# Fitting an antibody to a DUF2158 protein

An arginine on a strand of the target, a DUF2158 domain-containing protein from Pseudomonadota, meets both chains of an antibody Fv. Nearby, a target loop presents a tyrosine, a methionine and a threonine.

Target: MEFKPGDVVRLKSGGPAMTVESVGDHYMTGETGVTCVWFEKVGNKSNNKRERFSPVVLEHFKPGIGAISVRR

Starting antibody: VH: QVQLQQSGPRLVRPSQTLSLTCAISGDSVSSRFMVWSWIRQSPSRGLEWLGRTMYKGSWNNDYAVSVKSRITVNPDTSRNQFTLQLNSVTPEDTALYYCARYHGFKLSYDIWGQGTLVTVSS VL: QSALTQPASVSGSPGQSITISCTGTSSNIGSSDYVSWYQQHPDKAPKVLLNEVDFQASGVSSRFSGSKSGNTASLTISGLQAEDQADYHCSSDAGKTTEVFGGGTKLTVL

Modelled complex:
Amino acid sequence: MEFKPGDVVRLKSGGPAMTVESVGDHYMTGETGVTCVWFEKVGNKSNNKRERFSPVVLEHFKPGIGAISVRR
Amino acid sequence: QVQLQQSGPRLVRPSQTLSLTCAISGDSVSSRFMVWSWIRQSPSRGLEWLGRTMYKGSWNNDYAVSVKSRITVNPDTSRNQFTLQLNSVTPEDTALYYCARYHGFKLSYDIWGQGTLVTVSS
Amino acid sequence: QSALTQPASVSGSPGQSITISCTGTSSNIGSSDYVSWYQQHPDKAPKVLLNEVDFQASGVSSRFSGSKSGNTASLTISGLQAEDQADYHCSSDAGKTTEVFGGGTKLTVL
Repeated sequence: MEFKPGDVVRLKSGGPAMTVESVGDHYMTGETGVTCVWFEKVGNKSNNKRERFSPVVLEHFKPGIGAISVRR
Repeated sequence: QVQLQQSGPRLVRPSQTLSLTCAISGDSVSSRFMVWSWIRQSPSRGLEWLGRTMYKGSWNNDYAVSVKSRITVNPDTSRNQFTLQLNSVTPEDTALYYCARYHGFKLSYDIWGQGTLVTVSS
Repeated sequence: QSALTQPASVSGSPGQSITISCTGTSSNIGSSDYVSWYQQHPDKAPKVLLNEVDFQASGVSSRFSGSKSGNTASLTISGLQAEDQADYHCSSDAGKTTEVFGGGTKLTVL
């Protein structure tokens, strides 16, 4: 499973589309970490989110027409 | 949800061995993405990292140079815990001892035990 | 013995910004981006604010920001609030085999 900066991904369990910002190895364990960014709405607020994930929980995601980000 | 519960004596005599236990709930000590550390705190030295254990196909340990000759950190998968053993203690080992989880993707100590104040005194 | 040097105390007024420094060596901060900042209120365990120099931990306000230049990392707290009164600790990887902490900085909000 291979991820690169700019890839669109999501959690295999579901959830929002995320964009890969970077990929790097954990300096202690040697495990690969994938830094993802996305927007999250909480009530009326839209927040930028950034989190690191294991590649095994992520899948590539090809959004359909309805998944295209729109300004709201 | 993930909790670290510490136990062990609060008073230890000089030259004896300090032993503390950190019981883990909501996670596994053998989780390959986590690192399990002991960190102590004193007014004179602030926070001081002592050592860690992690599982990556086998158990790997690293220890602070200042205590390397006296310290052992042991994982116990059957009880889902890890322990600190610090030999030959002196009054300079008096401190508030924490166990903590280093999250391999968050790159920080995100879960800490409640702390155990250990006094080394005659 | 603290491998990283922090000022013992800093102070500021509500609404102001303050910066706490953390100076190490080329063997830790100078060669590592694995720098973290922790907030500790009295009688509580430390809570992570930033990791990897400037990466905000989940749930941490954007009022907390970080930077690094050479052997010095910095934590900036903007829009000071009374609840920011706490001890602040920096940490760094050292050679990928050990970890080091600063001596801590007591922030007083006046």

All structures and binding effects here are computed, with nothing measured experimentally. Antibody residues carry H: for the heavy chain or L: for the light, while target residues, such as that arginine, Arg52, have no prefix. Numbering is sequential along each chain. Each round makes swaps in the best design so far, called the reference.

## Round 1

H:Phe33 rests on Glu31, while H:Phe105 covers Gly33, Arg52, Phe53 and Ser54. What follows from changing H:phenylalanine 33 to tyrosine and H:phenylalanine 105 to isoleucine?

Prediction: The modelled interface improves, and both swaps enter the reference. H:Tyr33 adds a hydrogen bond to Ser54, and H:Met54 reaches Thr29. H:Ile105 gives up Gly33 and a backbone hydrogen bond to Arg52. Either swap could be responsible for the gain.

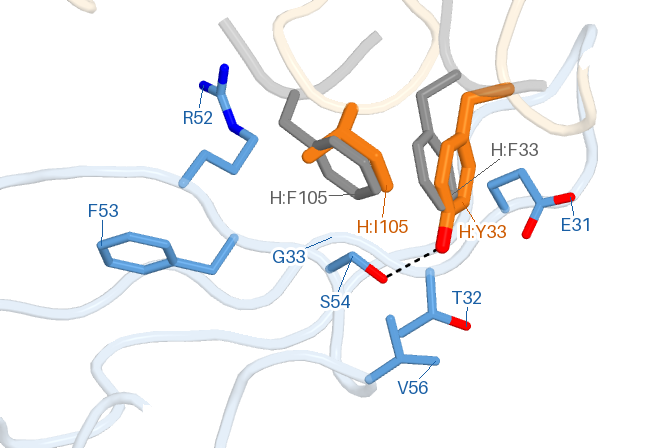
H:Phenylalanine 33 to tyrosine and H:phenylalanine 105 to isoleucine near Glu31, Arg52 and Ser54, with old side chains gray, new ones orange and target residues blue. Only one of the repeated predictions is pictured each time, with dashes for its possible hydrogen bonds; the description keeps to bonds found in a majority of the models.

## Round 2

H:Lys56 hydrogen-bonds to the Thr29 backbone, and L:Ser58 grazes Glu51. How does the design respond to changing H:lysine 56 to arginine and L:serine 58 to arginine?

Prediction: Predicted affinity is lower. Both arginines repeat the old contacts, though H:Met54 loses Thr29. The contacts offer little further explanation.

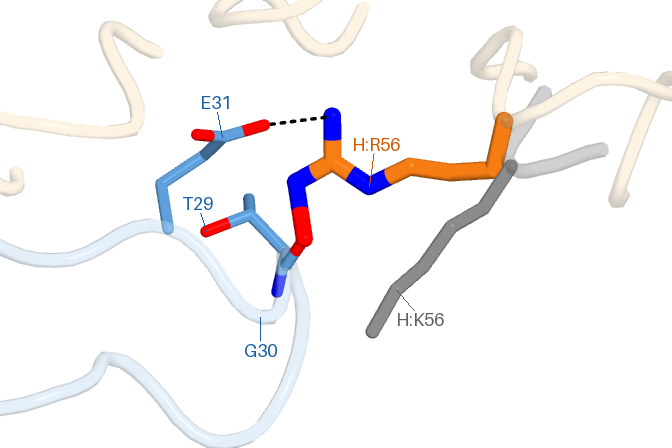
H:Lysine 56 to arginine beside Thr29, Gly30 and Glu31.

## Round 3

H:Val35 touches Met28, and H:Gly104 brushes His26 and Thr29. What comes of changing H:valine 35 to isoleucine and H:glycine 104 to arginine?

Prediction: The predicted effect is strongly negative, and the complex cannot be modelled reliably. Both swaps add bulk near the target loop, so crowding is plausible.

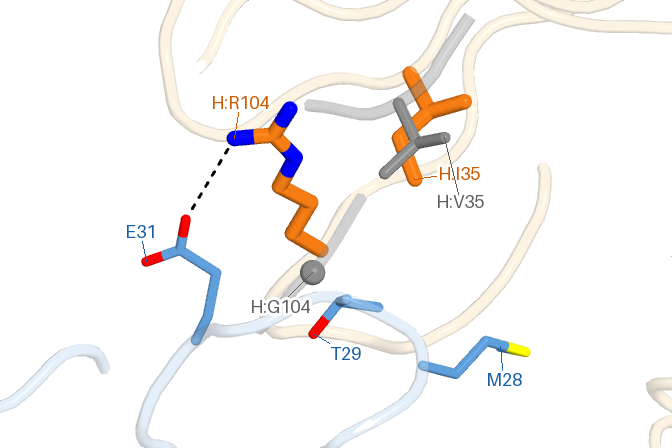
H:Valine 35 to isoleucine and H:glycine 104 to arginine near Met28, Thr29 and Glu31.

## Round 4

H:Tyr102 hydrogen-bonds to His26 and touches Met28, while L:Tyr34 lies against His26 and Tyr27. What if we change H:tyrosine 102 to arginine and L:tyrosine 34 to phenylalanine?

Prediction: This is a far poorer predicted binder, with no dependable placement. A charged, flexible side chain may replace the heavy-chain ring badly, or the light-chain hydroxyl may matter.

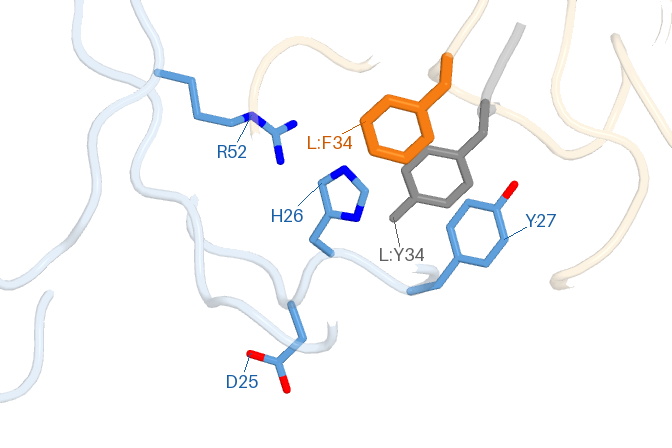
L:Tyrosine 34 to phenylalanine near Asp25, His26 and Tyr27.

## Round 5

L:Tyr34 meets His26 and Tyr27, and L:Phe55 spans Arg50, Glu51 and Arg52. What is the effect of changing L:tyrosine 34 to threonine and L:phenylalanine 55 to glutamine?

Prediction: Predicted affinity is much lower, and the binding geometry is uncertain. The smaller polar groups probably cannot replace two broad aromatic surfaces.

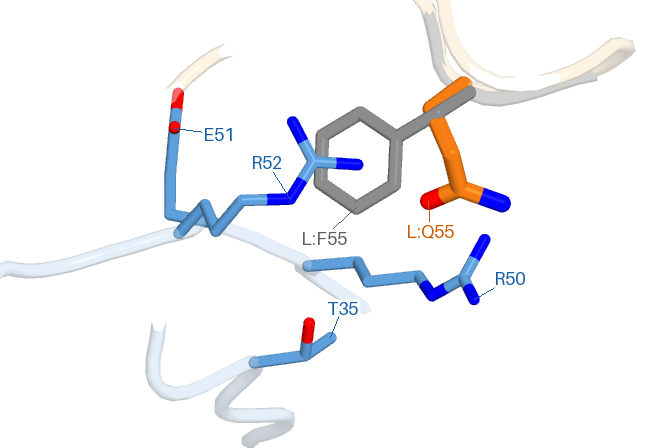
L:Phenylalanine 55 to glutamine near Arg50, Glu51 and Arg52, overlaid on the reference pose.

## Round 6

H:Lys56 bonds to the Thr29 backbone, and L:Asp93 sits against Tyr27. What happens on changing H:lysine 56 to leucine and L:aspartate 93 to isoleucine?

Prediction: The modelled interface deteriorates. Both new residues keep their neighbours, but leucine's side chain cannot donate the hydrogen bond, and L:Lys96 leaves Tyr27. Either loss could contribute.

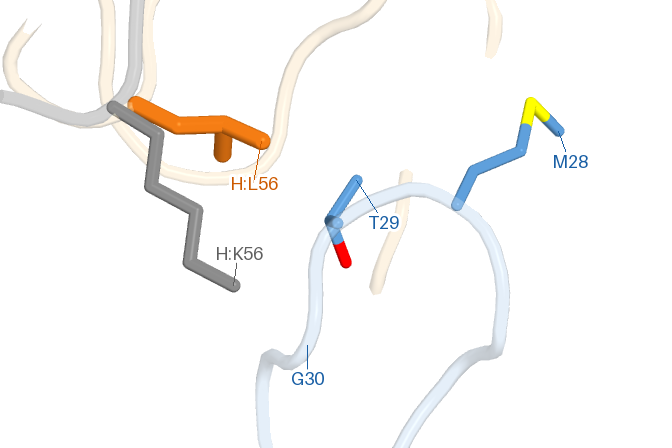
H:Lysine 56 to leucine beside Met28, Thr29 and Gly30.

## Round 7

H:Arg52 leans on Met28, and L:Tyr34 on His26 and Tyr27. How do the swaps H:arginine 52 to histidine and L:tyrosine 34 to arginine fare?

Prediction: The pair is predicted to weaken binding. H:His52 still meets Met28, whereas L:Arg34 keeps only Tyr27, making the lost ring against His26 the likelier cause.

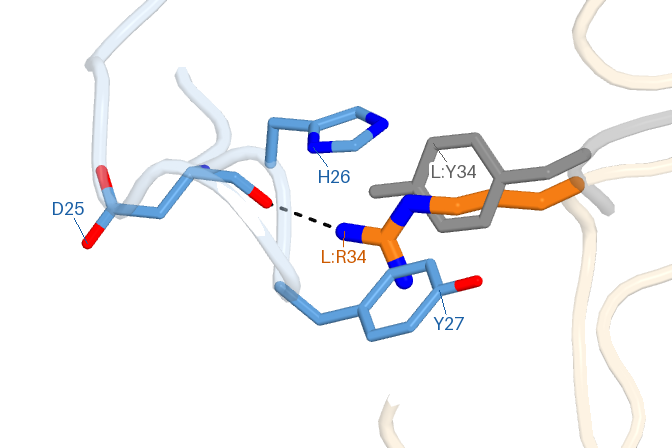
L:Tyrosine 34 to arginine near Asp25, His26 and Tyr27.

## Round 8

H:Tyr33 touches Glu31 and Ser54, and L:Phe55 lies along Arg50 to Arg52. What results from changing H:tyrosine 33 to histidine and L:phenylalanine 55 to glutamate?

Prediction: The predicted effect is sharply negative, and no trustworthy complex emerges. Glutamate removes a ring and puts negative charge near Glu51, which may outweigh any attraction to the arginines.

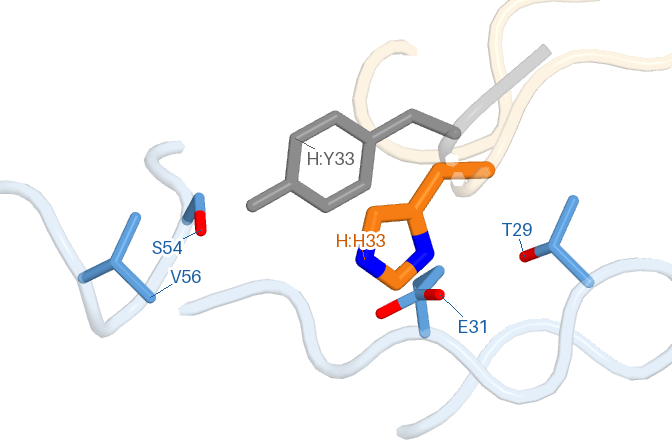
H:Tyrosine 33 to histidine near Glu31 and Ser54, overlaid on the reference pose.

## Round 9

H:Tyr33 contacts Glu31 and bonds to Ser54, while L:Thr98 has no consistent target partner. What if we change H:tyrosine 33 to glycine and L:threonine 98 to isoleucine?

Prediction: Predicted affinity is higher, and this becomes the reference. H:Gly33 only skims Thr29 and Glu31, and L:Ile98 gains no partner. H:Ile105 reaches Glu31 and bonds through its backbone to Arg52, while the H:Lys56 hydrogen bond moves to the Met28 backbone. H:Val35 loses Met28, and H:Tyr102 its bond to His26. Removing the ring may let neighbouring loops settle differently, though neither swap is tested alone.

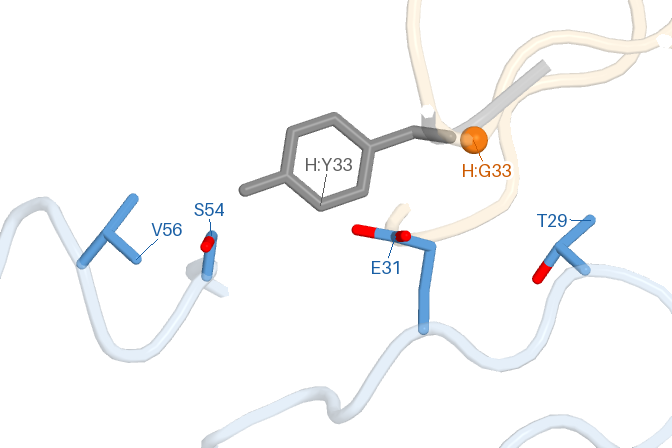
H:Tyrosine 33 to glycine near Thr29, Glu31 and Ser54.

## Round 10

H:Arg32 forms a salt bridge with Glu31, and H:Lys56 bonds to the Met28 backbone. What follows from changing H:arginine 32 to histidine and H:lysine 56 to tyrosine?

Prediction: The variant is a much poorer predicted binder whose position is unresolved. Mostly uncharged rings probably suit the carboxylate and backbone oxygen less well than long, positive side chains.

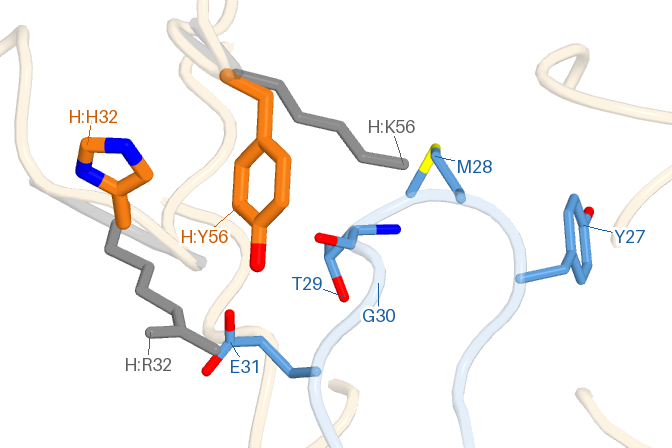
H:Arginine 32 to histidine and H:lysine 56 to tyrosine near Met28, Thr29 and Glu31, overlaid on the reference pose.

## Round 11

H:Tyr102 rests against His26 and Met28, and the framework residue L:Asn51 hydrogen-bonds to Arg52. What comes of changing H:tyrosine 102 to leucine and L:asparagine 51 to tyrosine?

Prediction: The modelled interface deteriorates greatly. L:Tyr51 bonds to Glu51 and the Arg52 backbone, and salt bridges form elsewhere. However, H:Leu102 scarcely reaches Met28, and other heavy-chain packing against Thr29 and Glu31 is lost. The new polar contacts apparently cannot compensate.

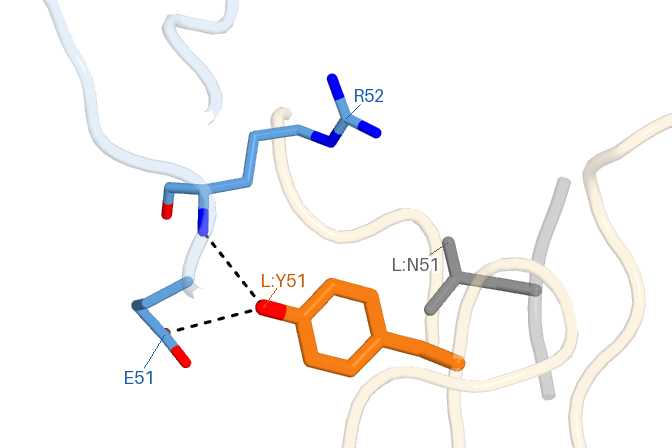
L:Asparagine 51 to tyrosine beside Glu51 and Arg52.

## Round 12

H:Tyr102 contacts His26 and Met28, while L:Phe55 covers Thr35 and Arg50 to Arg52. How do H:tyrosine 102 to lysine and L:phenylalanine 55 to tryptophan fare?

Prediction: Predicted affinity is far lower. L:Trp55 keeps the same partners, but H:Lys102 loses His26 and most contact with Met28, suggesting that the missing tyrosine is the problem. H:Arg32 also loses its salt bridge, although H:Lys106 gains one with Glu51.

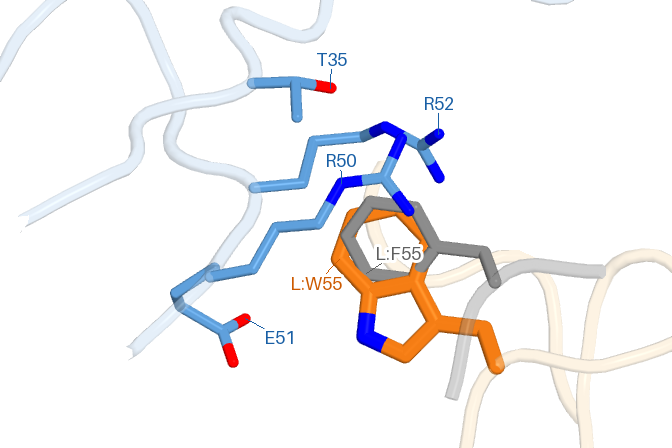
L:Phenylalanine 55 to tryptophan near Thr35, Arg50, Glu51 and Arg52.

## Round 13

L:Tyr34 touches His26 and Tyr27, and L:Glu52 pairs with the charge of target Arg52. What happens on changing L:tyrosine 34 to histidine and L:glutamate 52 to tryptophan?

Prediction: The swaps are predicted to weaken binding severely, leaving no reliable arrangement. Bulky, neutral tryptophan cannot form the salt bridge, and histidine may cover the target less fully.

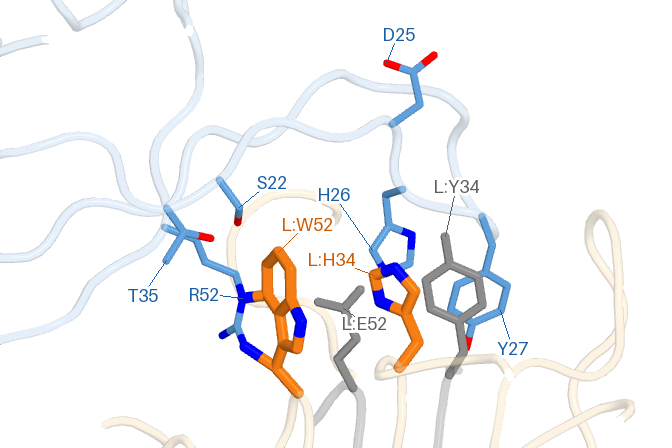
L:Tyrosine 34 to histidine and L:glutamate 52 to tryptophan near His26, Tyr27 and Arg52.

## Round 14

L:Tyr34 and L:Asp93 both meet Tyr27, the aspartate with a hydrogen bond. What results from changing L:tyrosine 34 to valine and L:aspartate 93 to glutamate?

Prediction: The predicted effect is heavily negative, and the contacts cannot be assigned with confidence. Valine may be too short for the packing, and glutamate too long for the bond.

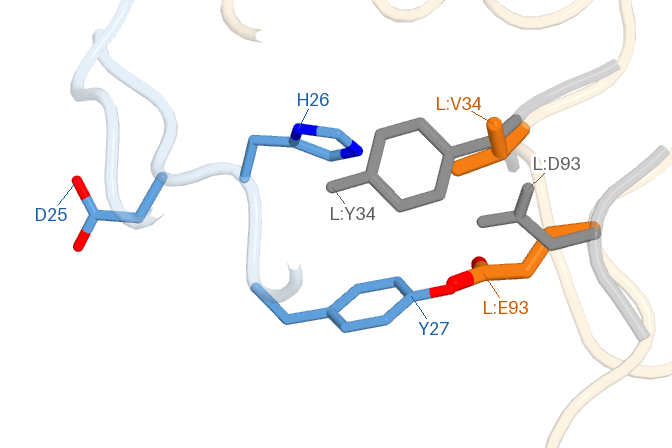
L:Tyrosine 34 to valine and L:aspartate 93 to glutamate near His26 and Tyr27, overlaid on the reference pose.

## Round 15

L:Phe55 lies across Thr35 and Arg50 to Arg52, and L:Asp93 bonds to Tyr27. What if we change L:phenylalanine 55 to arginine and L:aspartate 93 to glycine?

Prediction: This is a far poorer predicted binder. L:Arg55 forms a salt bridge with Glu51, and L:Gly93 hardly reaches Tyr27. The antibody shifts, bringing H:Val35 onto the target loop but separating H:Arg32 from Glu31 and H:Met54 from Met28. The new charge pair seems a poor trade for broad packing.

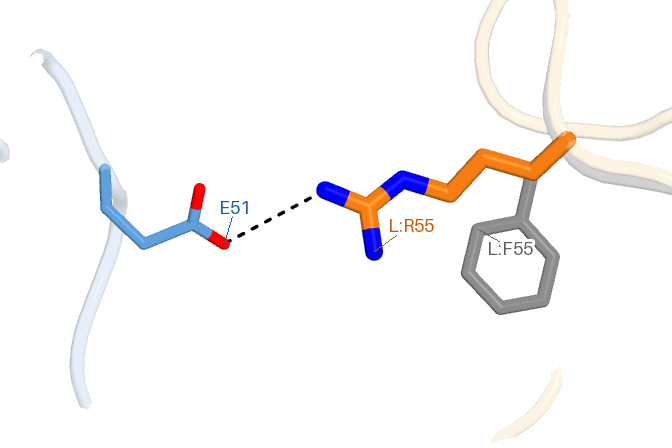
L:Phenylalanine 55 to arginine beside Glu51, with the reference antibody overlaid on the new pose.

## Round 16

H:Arg52 contacts Met28, while L:Thr97 has no regular target partner. What is the effect of changing H:arginine 52 to histidine and L:threonine 97 to asparagine?

Prediction: The modelled interface improves, and both swaps are kept. H:His52 eases away from Met28 as L:Asn97 settles against it, while H:Met54 loses Thr29 and L:Lys96 loses Tyr27. The new Met28 contact may explain the gain, but the histidine, also present in round 7, is never tested alone.

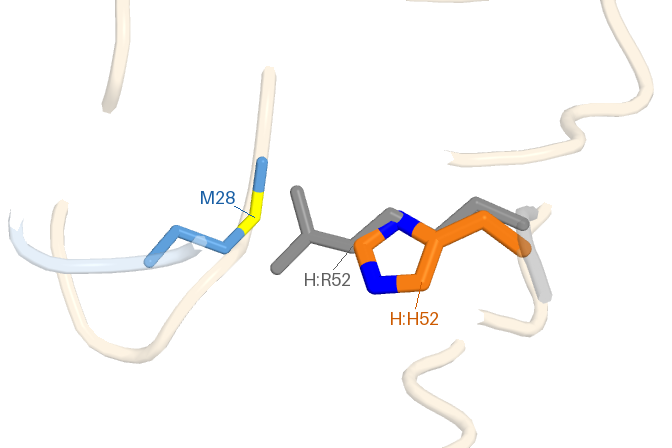
H:Arginine 52 to histidine beside Met28.

## What the target wants

The best design carries the swaps of rounds 1, 9 and 16 and is a far better predicted binder than the start, with a confidently modelled interface.

Final antibody: VH: QVQLQQSGPRLVRPSQTLSLTCAISGDSVSSRGMVWSWIRQSPSRGLEWLGHTMYKGSWNNDYAVSVKSRITVNPDTSRNQFTLQLNSVTPEDTALYYCARYHGIKLSYDIWGQGTLVTVSS VL: QSALTQPASVSGSPGQSITISCTGTSSNIGSSDYVSWYQQHPDKAPKVLLNEVDFQASGVSSRFSGSKSGNTASLTISGLQAEDQADYHCSSDAGKNIEVFGGGTKLTVL

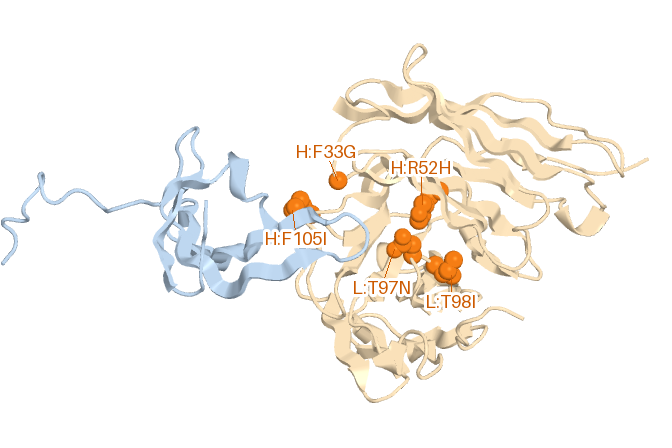
The final complex, with the target pale blue, the antibody pale orange and side chains that differ from the start as orange spheres.

Around target Arg52, the predictions favor polar partners set among hydrophobic ones. L:Glu52 supplies negative charge, and L:Asn51 and the backbones of H:Ile105 and H:Lys106 supply hydrogen bonds. H:Ile105, H:Leu107 and the aromatic L:Phe55 provide packing.

From Asp25 to Thr29, they favor tyrosines at H:102 and L:34, the short L:Asp93 to bond with Tyr27, and H:Lys56 to reach the loop backbone. H:Met54 and L:Asn97 flank Met28. Position H:33 can do without a side chain.

Because every swap comes paired with another, these preferences are inferences. The predictions argue against replacing those tyrosines, putting a polar side chain at L:55, adding bulk at H:35 and H:104 together, or giving up aromatic packing for extra salt bridges.